# Nanobody swaps against an Hpt domain-containing protein

The target is an Hpt domain-containing protein from Gammaproteobacteria.

Target sequence: MNNIDMRALDQLQELIGGDKETLHELIATFLEEGTDIVADMQTALPDSDVDLLRRSAHSLKSSAQDFGAVKLSSLCAALESRCRTEWPDEAAEQVSMVAESFESARDSLSSYLSNNSSE

Starting nanobody, numbered sequentially rather than by an antibody scheme: QVKLEESGGGLVQAGGSLRLSCAASERDDDWDAMAWFRQAPGAEREFVAVITLFRGSTYYADSVKGRFTISRDNAKVTVYLQMNNLKREDTAVYFCAVSEGFFVSILERAELYWGQGTQVTVSS

All structures and outcomes here come from computed models of the interface, not from measurements.

## Contacts across the binder's loops

The first candidate swaps Asp29 to Phe in CDR1, plus Phe54 to Gln and Arg55 to Val in CDR2. Here's what that does: predicted affinity stays about the same. Binder positions 29 and 55 give up salt bridges to target Arg54 and Asp40 but still touch the target, while Gln54 hydrogen-bonds to target Asp40 and Ser56. Gains and losses may cancel, and the starting design stays.

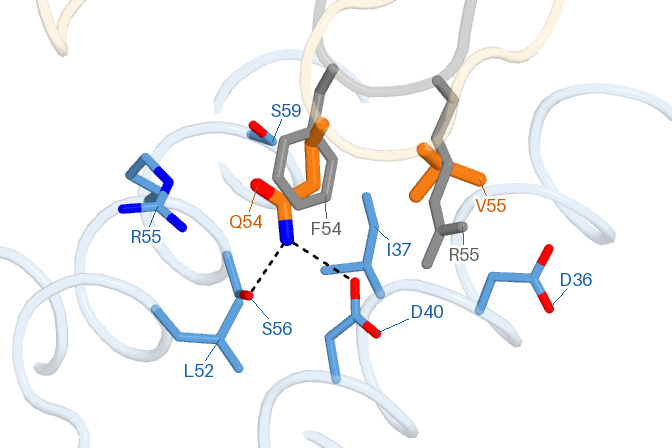
Phe54 to Gln and Arg55 to Val near target Asp36, Ile37, Asp40 and Ser56, with old side chains gray, new ones orange and target residues blue. In every panel, a dashed line is a polar contact in that particular model; the discussion ignores those that don't recur across predictions.

Next come Gly101 to Met and Phe103 to Leu, both in CDR3. Predicted binding is better than the starting design's. Gly101 had no steady contact, whereas Met101 reaches target Ser62 and Gln65. Leu103 keeps the contact with target Leu26 and the backbone hydrogen bond to Asp66, and adds Leu12. Either swap could help by burying more surface. Both carry forward into the best design so far.

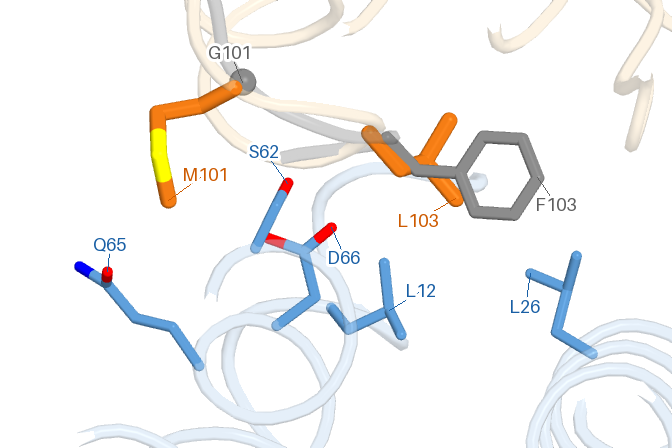
Gly101 to Met and Phe103 to Leu with target Leu12, Leu26, Ser62, Gln65 and Asp66.

Checking Asp29 to Glu, Arg55 to Phe and Val104 to Ile in silico, the set looks like a downgrade. Binder Arg55 had salt bridges to target Glu33, Asp36 and Asp40, which a neutral ring cannot replace. Glu29 keeps its bridge to target Arg54 but sits near the like-charged Asp51, and Ile104 adds contact with target Gln11. Poorer charge matching is plausible, though no swap is isolated.

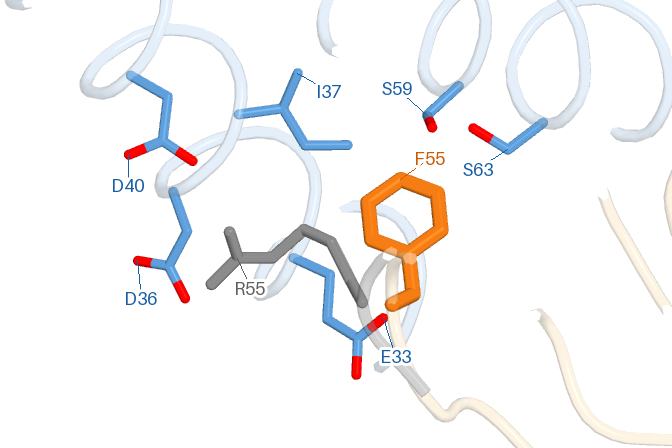
Arg55 to Phe beside target Glu33, Asp36, Ile37 and Asp40.

According to the prediction, pairing Asp32 to Glu in CDR1 with Phe102 to Ser in CDR3 binds worse than the best design so far. Glu32 hydrogen-bonds to target His58 and Ser59 instead of Ser62. Position 102 trades a backbone hydrogen bond to target Ser62 for a bond to Asp66. This pair alone cannot tell us which swap costs more.

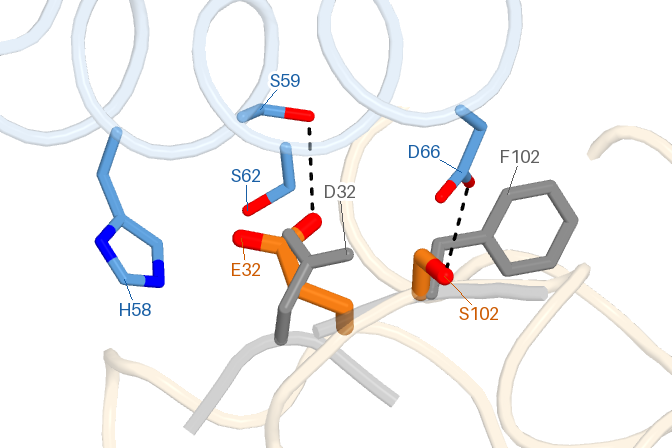
Asp32 to Glu and Phe102 to Ser with target His58, Ser59, Ser62 and Asp66.

## CDR3 and its surroundings

Modelling Met101 to Val alone suggests poorer binding. Methionine lies against both Ser62 and Gln65 on the target, while valine touches only Ser62. The short, branched side chain probably lacks the reach.

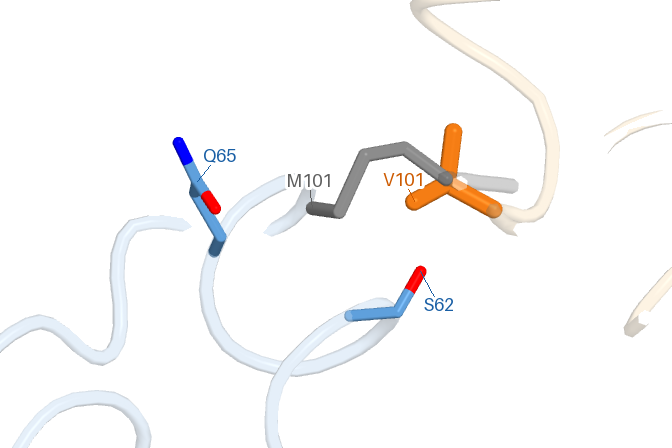
Met101 to Val next to target Ser62 and Gln65.

The candidate with Tyr59 to Leu in CDR2 and Leu107 to Phe in CDR3 is predicted to be a much weaker binder. Position 59 moves from target Ile16 to Leu26, and position 107 from target Leu15 to Ile16. Both new residues find greasy partners, so hydrophobicity alone seems insufficient here. Shape may matter, but the blame cannot be divided.

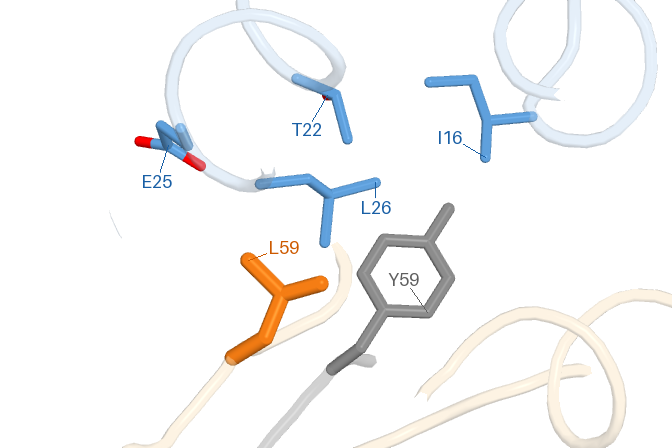
Tyr59 to Leu among target Ile16, Thr22, Glu25 and Leu26.

Here's what Leu107 to Asn does by itself: it sharply lowers predicted affinity. The model cannot place this binder reliably, so there are no new contacts to read. Leu107 rests on target Leu15, and a polar amide is probably a poor partner for that nonpolar surface.

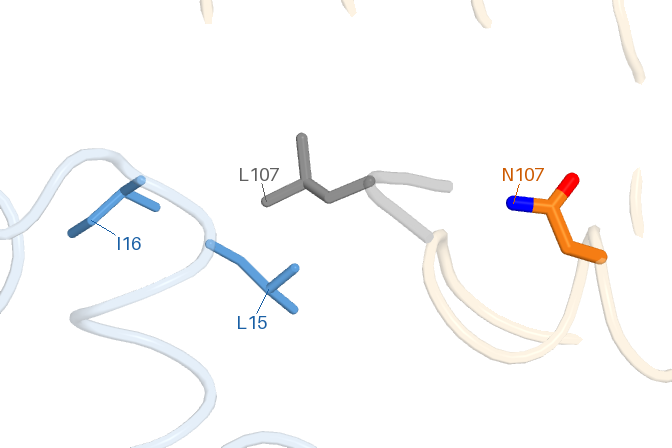
Leu107 to Asn, overlaid on the earlier design's pose, near target Leu15 and Ile16.

Computed binding after reverting Leu103 to Phe is far worse than that of the best design so far. The ring keeps target Leu26 and the backbone bond to Asp66, but exchanges Leu12 for Phe67. This isolates position 103: with Met101 present, leucine is strongly favored, perhaps because it fits better between the target's leucines.

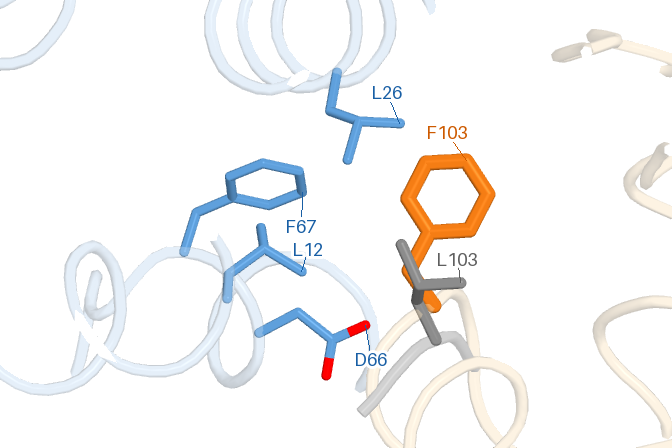
Leu103 to Phe with target Leu12, Leu26, Asp66 and Phe67.

Checked in silico, Trp31 to Ile, Phe102 to Ser and Val104 to Leu together look like a major downgrade. Trp31 only grazed target His58, and Ile31 has no steady partner. Ser102 again bonds to target Asp66. Leu104 reaches target Leu12, Leu26 and Phe67, but loses Leu15 and its backbone bond to Asp66. The new contacts may come at the price of displacing CDR3.

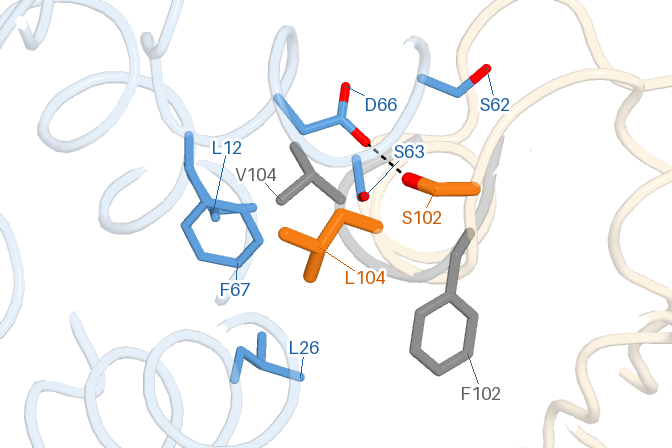
Val104 to Leu and Phe102 to Ser, with the old binder overlaid on the new pose, near target Leu12, Leu26, Ser62, Asp66 and Phe67.

## Around target His58, Ser59 and Ser62

According to the prediction, the candidate with Trp31 to Leu, Phe54 to Thr and Glu100 to Thr binds far worse. Leu31 gains a backbone hydrogen bond to target Arg55, and Thr100 preserves one to target His58. The clearest loss is at binder position 54: phenylalanine covered target Leu52, Arg55, Ser56 and Ser59, whereas threonine only brushes the surface. That lost coverage is a suspect, though it is not tested alone.

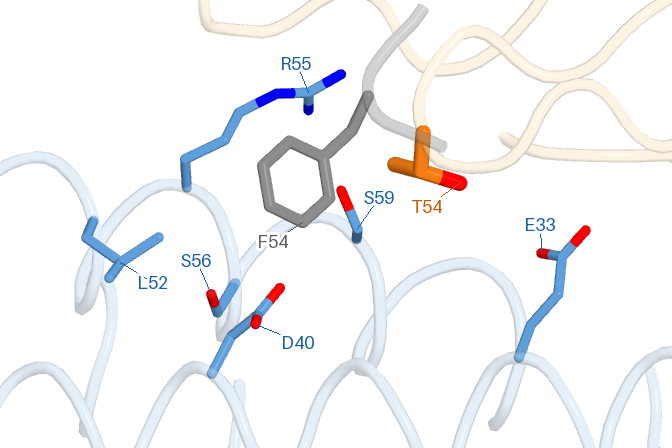
Phe54 to Thr near target Leu52, Arg55, Ser56 and Ser59.

Modelling Asp29 to Glu, Ser57 to Pro and Leu103 to Gln suggests much poorer binding. No dependable pose emerges, so any explanation rests on the old contacts. Proline lacks the hydroxyl that Ser57 can offer target Glu33, and glutamine would put a polar group against target Leu12 and Leu26.

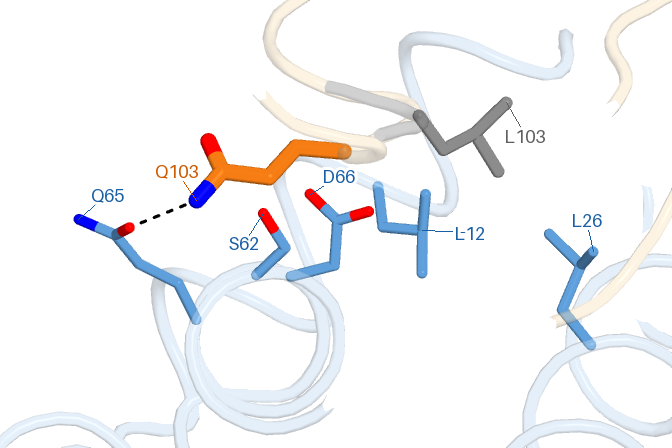
Leu103 to Gln with target Leu12, Leu26, Ser62, Gln65 and Asp66.

With only Asp32 to Glu, the candidate is a stronger predicted binder than the best design so far. The longer side chain keeps touching target His58, adds contact with Ser59, and moves its hydrogen bond from Ser62 to Ser59. The extra carbon probably positions the carboxylate better. Glu32 carries forward, and the result points to Phe102 to Ser as the liability in their earlier pairing.

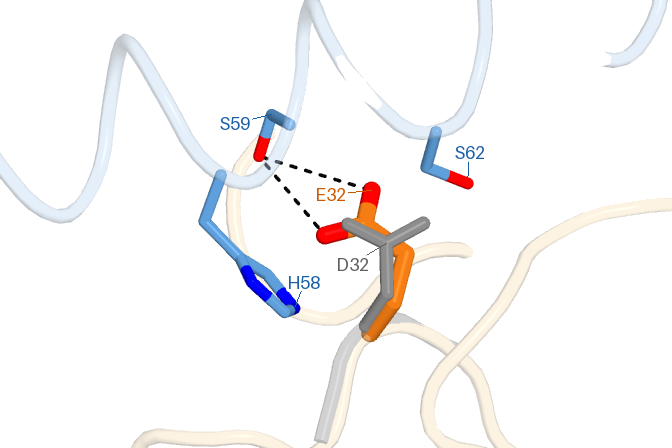
Asp32 to Glu beside target His58, Ser59 and Ser62.

Here's what Glu32 to Gln with Phe102 to His does: predicted affinity drops steeply. Gln32 keeps glutamate's contacts and adds a hydrogen bond to target His58, but carries no charge. His102 touches target Ser62 and Ser63 and, like serine, bonds to Asp66 in place of the backbone bond to Ser62. Binder Asp29 also loses its salt bridge to target Arg54. Extra hydrogen bonding evidently does not guarantee a better design.

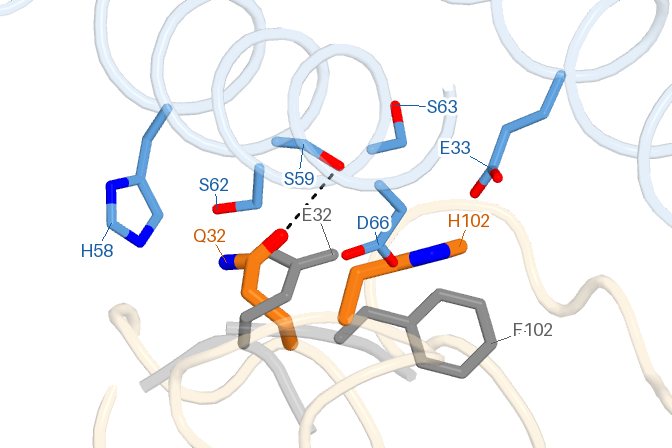
Glu32 to Gln and Phe102 to His with target His58, Ser59, Ser62, Ser63 and Asp66.

Expected binding after Tyr59 to Asp, Met101 to His and Phe102 to Val is far worse than that of the best design so far. The model settles on no trustworthy pose. A charge beside target Ile16, or reshaping the CDR3 stretch against target Ser62 and Gln65, could be responsible.

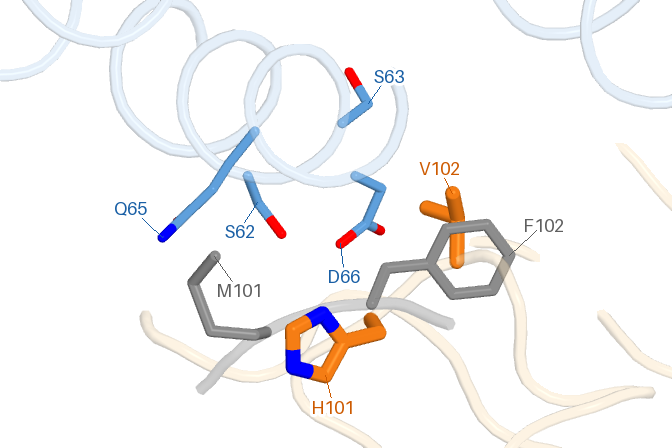
Met101 to His and Phe102 to Val near target Ser62, Ser63, Gln65 and Asp66.

Checked in silico, Trp31 to Phe, Phe102 to Tyr and Glu108 to Lys look like an upgrade. Phe31 has no steady target contact, and Tyr102 keeps the backbone bond to target Ser62. Lys108 stays against target Leu15 but loses the hydrogen bond to Gln11. These contacts do not explain the gain, and no single swap can be credited. All three carry forward.

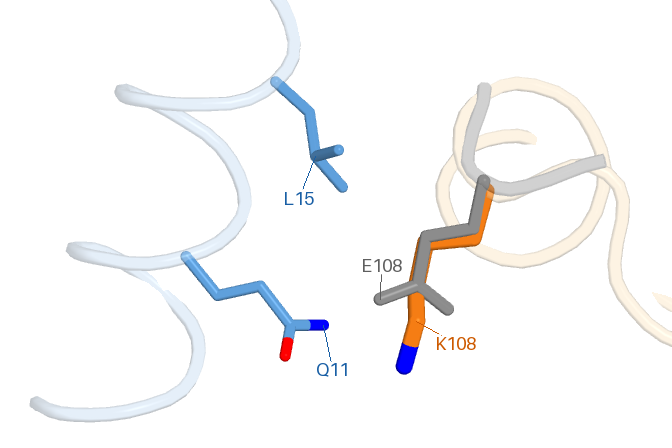
Glu108 to Lys beside target Gln11 and Leu15.

## What this target wants

That last candidate is the best overall, with a confidently modelled interface and far better predicted binding than the start. It carries Phe31, Glu32, Met101, Tyr102, Leu103 and Lys108.

Final sequence: QVKLEESGGGLVQAGGSLRLSCAASERDDDFEAMAWFRQAPGAEREFVAVITLFRGSTYYADSVKGRFTISRDNAKVTVYLQMNNLKREDTAVYFCAVSEMYLVSILKRAELYWGQGTQVTVSS

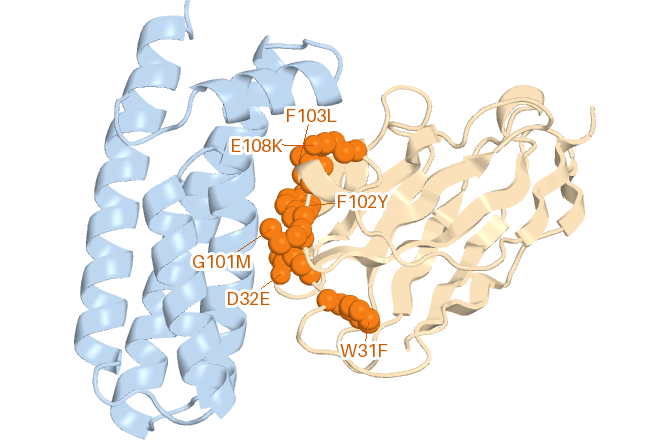
The whole final complex, with the target pale blue, the binder pale orange and side chains that differ from the start as orange spheres.

The predictions favor aliphatic CDR3 residues over the target's Leu12, Leu15 and Leu26: binder Leu103, Val104 and Leu107, with backbone bonds from 103 and 104 to target Asp66. They also favor a long side chain like Met at binder position 101 to reach target Gln65, and Glu at 32 against target His58 and Ser59. Single swaps support the choices at 32, 101, 103 and 107.

The evidence is less direct for Phe or Tyr at binder position 102, and for keeping Phe54 and Tyr59. The best model also pairs binder Asp29 and Asp30 with target Arg54, and binder Arg55 with target Asp36 and Asp40, although one candidate drops the charges at 29 and 55 without a net predicted cost.

On the binder, the predictions argue against Val at 101, Ser at 102, Phe at 103 and a polar residue like Asn at 107. Be wary, too, of new contacts that displace CDR3's backbone hydrogen bonds.